# Variants of a helical minibinder against Brucella abortus UreG 2

The target was urease accessory protein UreG 2 from Brucella abortus. The modelled site brought together its N-terminal loop, a short stretch of strand, neighbouring helices and loops, and its C-terminal tail.

Target sequence: MKKIPRIGVGGPVGSGKTAIIEAVVPILIKLGYRILVITNDIVTTEDAKHVQRTLKGVLIEDRIVGVETGGCPHTAVREDPSMNLAAVEEMEAKFPDTDLVLLESGGDNLTLTFSPALIDFFIYVIDVAAGDKIPRKNGPGISQSDILVINKTDLAPYVGASLQVMDDDSRMMRGKKPFVFTNCKTNEGIDDLVHLIRENVLFDTEVSKESA

Starting design, a 65-residue minibinder: QAYLERRIRHLKQKLREIRRELRDVEAQRRTGDTDGGISFLEKRINRLENHLAEAQEMLRRARAQ

All structures and effects described here came from computational prediction, and binding was never measured. Each design was made from, and compared with, the best one up to that point, called the working design.

(1) With leucine in place of Arg47, in helix 2, the binder was predicted to bind far more tightly. The starting design could not be placed reliably on the target, so the arginine had no contacts to compare. Leu47 rested against the target's Pro5, Asp120 and Val201. Proline and valine offer nonpolar surface, which probably suited a compact hydrophobic side chain better than a long, charged one, despite the nearby aspartate. This became the working design.

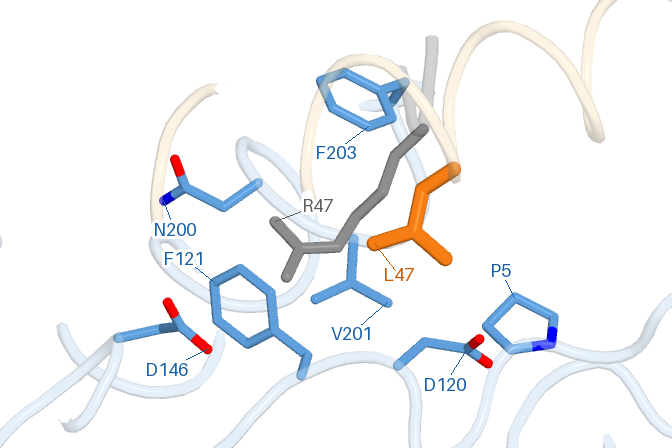
Leucine (orange) in place of Arg47 (gray), with target residues in blue, including Pro5, Asp120, Phe121 and Val201. The close-ups each come from a single predicted structure, whose polar contacts are dashed; the discussion ignores those that don't recur across predictions.

(2) Valine in place of Asp33 and glutamate in place of Gly37, both in helix 2, made the modelled interaction stronger. Asp33 had made no consistent contact, and Val33 only grazed target residues Met172 to Gly175. Gly37 had brushed the target's Lys177, whereas Glu37 lay against Gly175 and Lys176 and hydrogen-bonded to the Lys176 backbone. The added contact, or a steadier helix without glycine, may have contributed, but the two mutations were not tested separately. Both were carried forward.

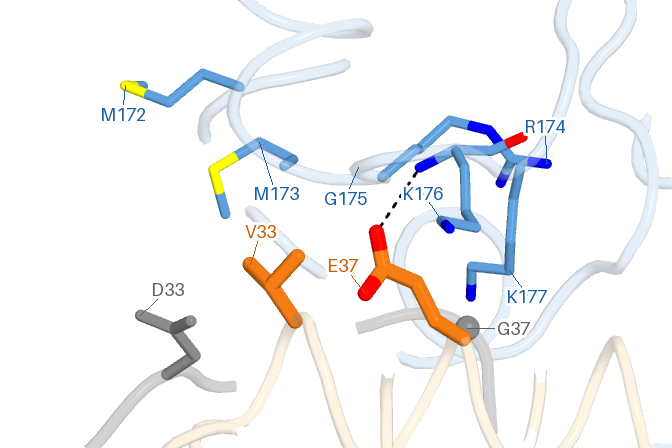
Glutamate in place of Gly37 and valine in place of Asp33, beside target residues Met172 to Lys177.

(3) Isoleucine in place of Leu47 left predicted binding about the same. The side chain still met the target's Asp120 and Val201, but exchanged Pro5 for Phe121 and Phe203, while several helix 1 contacts shifted. The patch appeared to accept either branched hydrophobic shape. Leucine was retained.

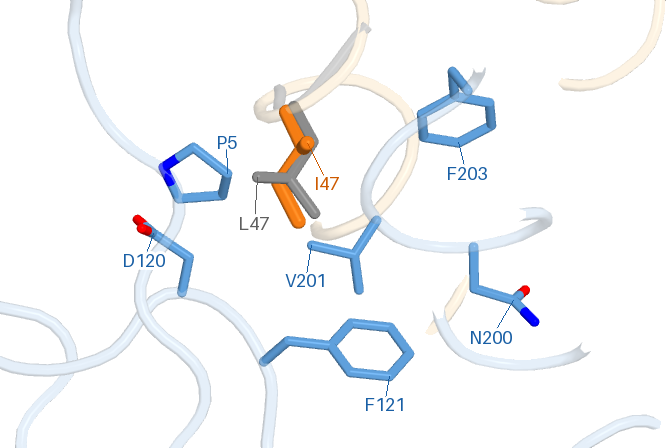
Isoleucine in place of Leu47, among target residues Pro5, Asp120, Phe121, Val201 and Phe203.

(4) Leucine in place of Arg7, in helix 1, was expected neither to help nor to hurt. The arginine had hydrogen-bonded to the backbone of the target's Leu202 and Phe203 and formed a salt bridge with Asp204. Leucine leaned on Val207 instead, and the binder's Tyr3 and Arg6 gained contacts farther along the tail. Either these compensated, or the arginine's polar bonds had been worth little. The working design was unchanged.

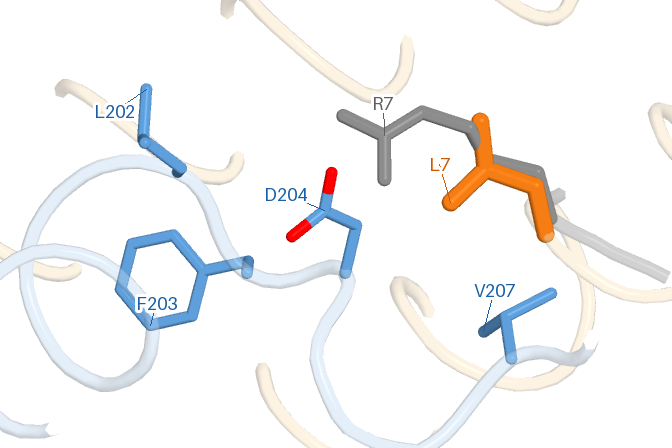
Leucine in place of Arg7, with target residues Leu202, Phe203, Asp204 and Val207.

(5) Serine in place of Gly36, in helix 2, made no appreciable difference to the modelled interaction. Where glycine had only skimmed the target's Lys177, serine formed a hydrogen bond to it. Elsewhere, the binder's Tyr3 changed partners, and its His10 and Val25 each lost a contact. A surface hydrogen bond competes with water, which may explain the lack of net gain. Glycine stayed.

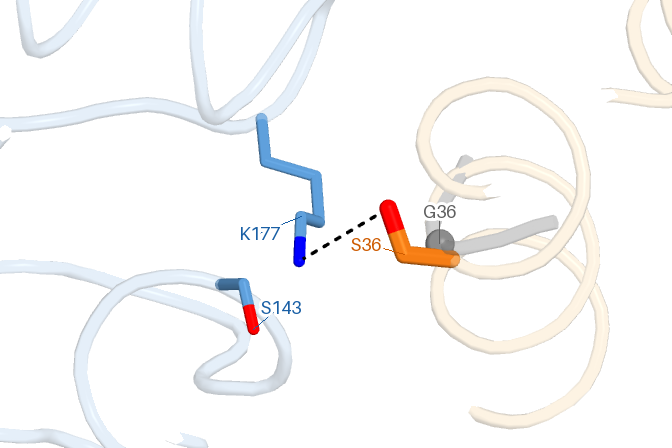
Serine in place of Gly36, near target residues Ser143 and Lys177.

(6) With glutamine in place of Glu54, late in helix 2, the design was predicted to bind about as tightly as before. Both side chains lay against the target's Lys2, and glutamine added a hydrogen bond to the backbone of Lys3. A negative charge thus seemed unnecessary here, even beside two lysines. The mutation was not kept.

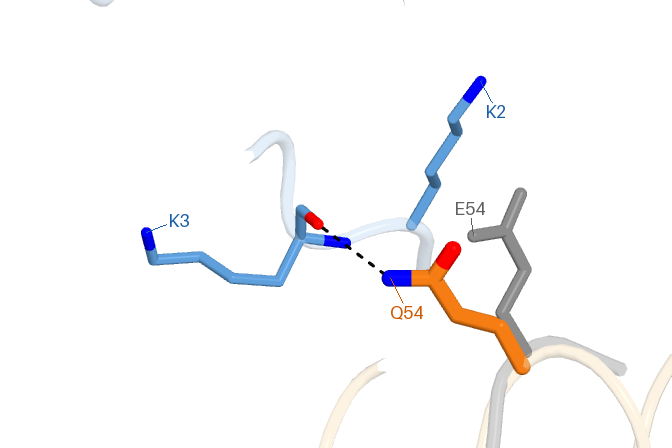
Glutamine in place of Glu54, beside target residues Lys2 and Lys3.

(7) Alanine in place of Leu48, in helix 2, made the modelled interaction slightly stronger. Alanine touched the target's Phe203, as leucine had. The binder's Leu11 and Lys14 now reached that ring as well, and its Leu47 gained contact with the target's Phe121. The smaller side chain may have let Phe203 settle more closely between the two helices. This became the working design.

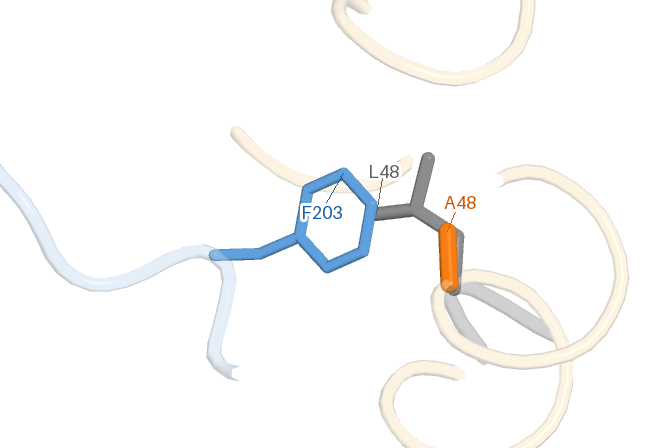
Alanine in place of Leu48, next to the target's Phe203.

(8) Aspartate in place of Tyr3, in helix 1, and arginine in place of Lys43, in helix 2, together left predicted binding essentially unchanged. Tyr3 had rested on the target's Val207 and Glu210, whereas Asp3 found no lasting partner. Arg43 preserved the lysine's salt bridge with the target's Asp146, touched Asp120 and hydrogen-bonded to the Gln144 backbone. A loss and a gain may have cancelled, or both may have been minor. Neither mutation was adopted.

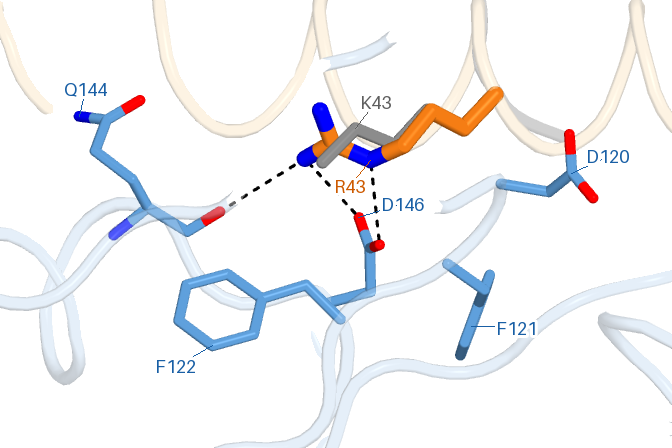
Arginine in place of Lys43, with target residues including Asp120, Gln144 and Asp146.

(9) Tryptophan in place of Phe40 and asparagine in place of Met58, both in helix 2, had little net effect on the modelled interaction. Phe40 had sat against the target's Phe121, Asp146, Lys177, Pro178 and Asn200. Tryptophan kept the first four contacts, added Lys176 and formed a hydrogen bond with Asn200, suggesting room for a larger ring without an evident reward. Position 58 made no regular target contact in either form. The pair was set aside.

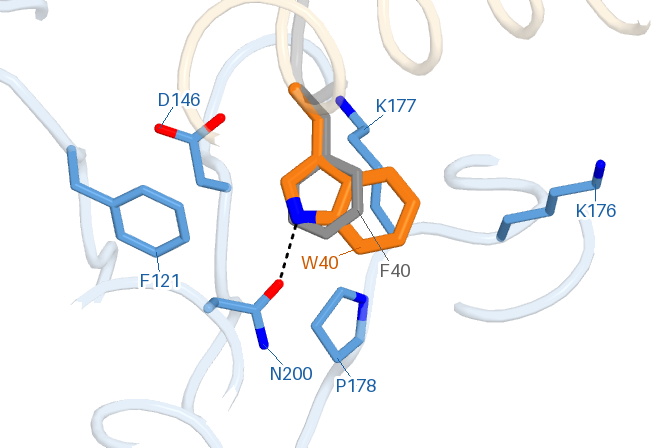
Tryptophan in place of Phe40, among target residues Phe121, Asp146, Lys176, Lys177, Pro178 and Asn200.

(10) Isoleucine in place of Leu47, this time alongside Ala48, was predicted to bind about as well as the working design. It gave up the target's Pro5 for Phe203 and held on to Asp120, Phe121 and Val201. As in design 3, hydrophobic character seemed to matter more than the position of the branch. Leucine again remained.

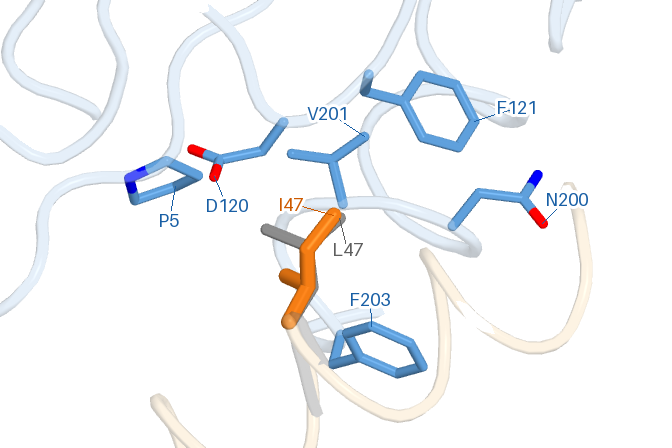
Isoleucine in place of Leu47, surrounded by target residues including Pro5, Phe121, Val201 and Phe203.

(11) Isoleucine in place of His10, in helix 1, was expected to leave binding much as it was. Each side chain lay against Glu206 in the target's tail, so that contact apparently did not require the histidine ring. Elsewhere, the binder's Glu21 gained a salt bridge with the target's Lys176, and its Arg44 a hydrogen bond to the backbone of the target's Glu199. The contacts did not explain why these additions brought no benefit. Histidine was kept.

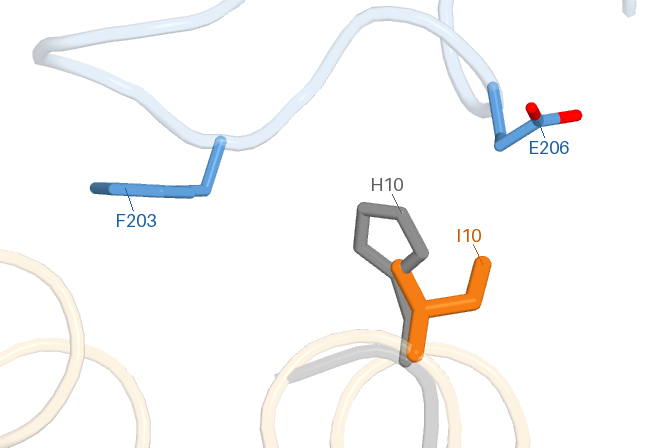
Isoleucine in place of His10, near target residues Phe203 and Glu206.

(12) With glutamate in place of His10, in helix 1, and glutamine in place of Glu42, in helix 2, the modelled interaction was about equally strong. Glu10 lost the contact with the target's Glu206, perhaps through repulsion between like charges, and scarcely reached Ser208. Position 42 had no persistent target partner before or after. The result suggested that little depended on position 10, and neither mutation was carried forward.

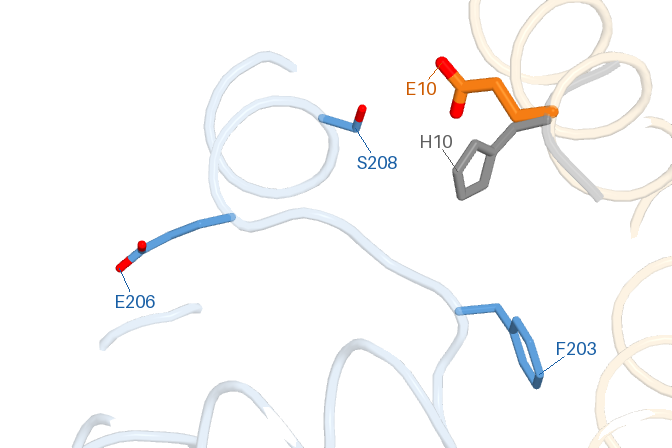
Glutamate in place of His10, with target residues Phe203, Glu206 and Ser208.

(13) Tryptophan in place of Glu37, in helix 2, produced no clear change in predicted binding. The hydrogen bond to the backbone of the target's Lys176 disappeared, and the ring lay along Lys176 and Lys177. Contact with the lysines' hydrocarbon stems may have made up for it. Since such different side chains performed alike, the gain in design 2 probably did not require glutamate specifically. Glu37 stayed in the working design.

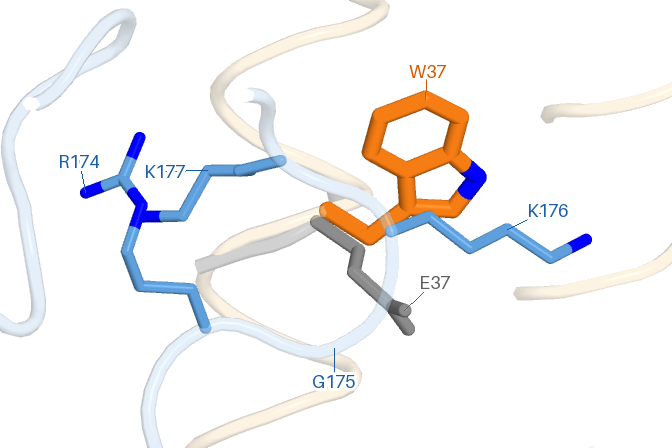
Tryptophan in place of Glu37, beside target residues Arg174 to Lys177.

(14) Phenylalanine in place of His10, in helix 1, combined with histidine in place of Phe40, in helix 2, was expected to be roughly neutral. Phe10 kept the contact with the target's Glu206 and added Phe203. The smaller, more polar His40 lost the target's Pro178 and Asn200, but stayed against Phe121, Asp146 and Lys177 and hydrogen-bonded to Asp146. Opposing effects could not be excluded, because neither mutation was made alone. The working design was retained.

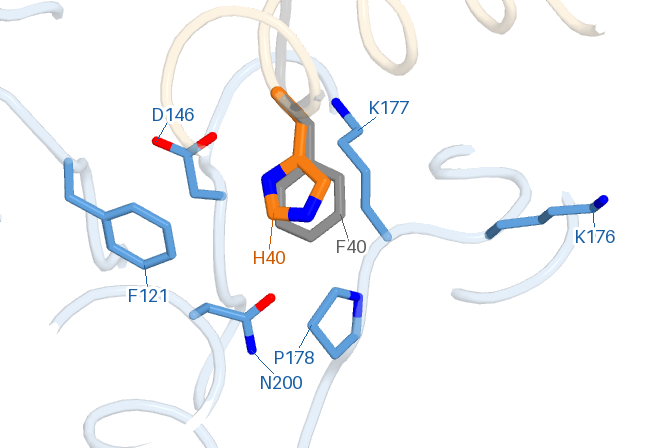
Histidine in place of Phe40, among target residues including Phe121, Asp146, Lys177, Pro178 and Asn200.

(15) Glutamate in place of Asn50, in helix 2, left the modelled interaction at about the same strength. Both residues touched the target's Lys3, and the new charge formed no salt bridge with it. The binder's Lys14 and Glu21 gained salt bridges with the target's Glu199 and Lys176, respectively, while its Leu47 lost contact with the target's Phe121. Surface ion pairs often yield little once the cost of shedding water is paid, which may have applied here. Asparagine was kept.

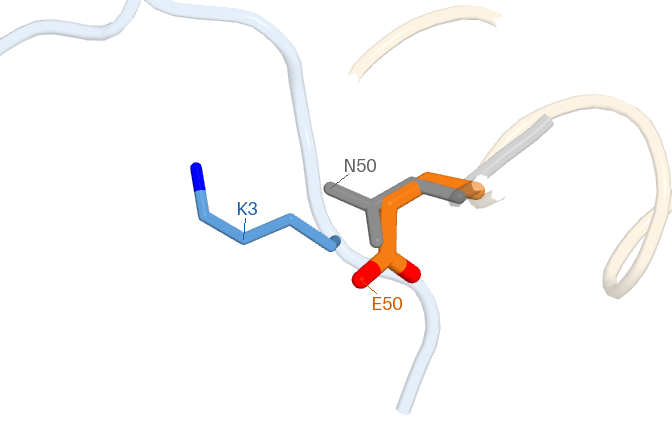
Glutamate in place of Asn50, next to the target's Lys3.

The best design overall was design 7, which carried Val33, Glu37, Leu47 and Ala48. Its interface was modelled with confidence, and it was predicted to bind far more tightly than the starting design.

Final sequence: QAYLERRIRHLKQKLREIRRELRDVEAQRRTGVTDGEISFLEKRINLAENHLAEAQEMLRRARAQ

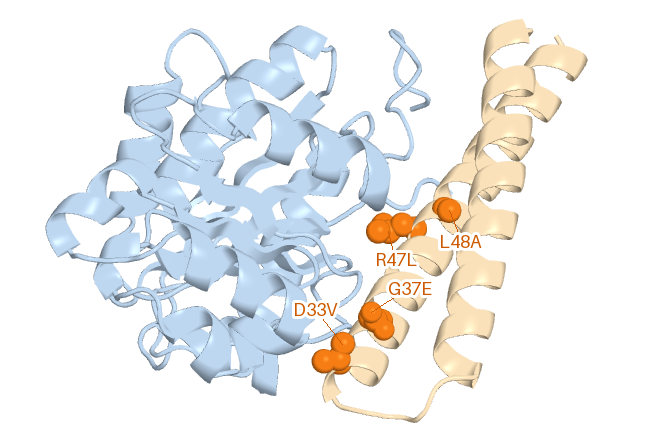
The final complex, with the target in pale blue, the binder in pale orange and the side chains that differ from the start as orange spheres.

The predictions favored, above all, a branched hydrophobic residue at binder position 47, facing the target's Asp120, Phe121 and Val201. Leucine and isoleucine served alike, and arginine was the residue to avoid. They slightly favored alanine over leucine at position 48, where the target's Phe203 was also met by the binder's Leu11, Lys14, Ile18, Arg44 and His51. Valine at 33 together with glutamate or tryptophan at 37, beside the target's Lys176 loop, was preferred to the aspartate and glycine pair.

The modelled interface also rested on an aromatic ring at binder position 40, against the target's Phe121 and Lys177, and a positive charge at 43, paired with the target's Asp146, although no other class of side chain was tried at either. The binder's Arg44 and His51, never varied, hydrogen-bonded to the target's Asn200 and Val201 backbone, respectively. Binder positions 7, 10, 36, 50 and 54 tolerated the substitutions tried. Overall, the predictions favored a well-fitted nonpolar centre and gave little reason to pursue extra hydrogen bonds or salt bridges around its edge.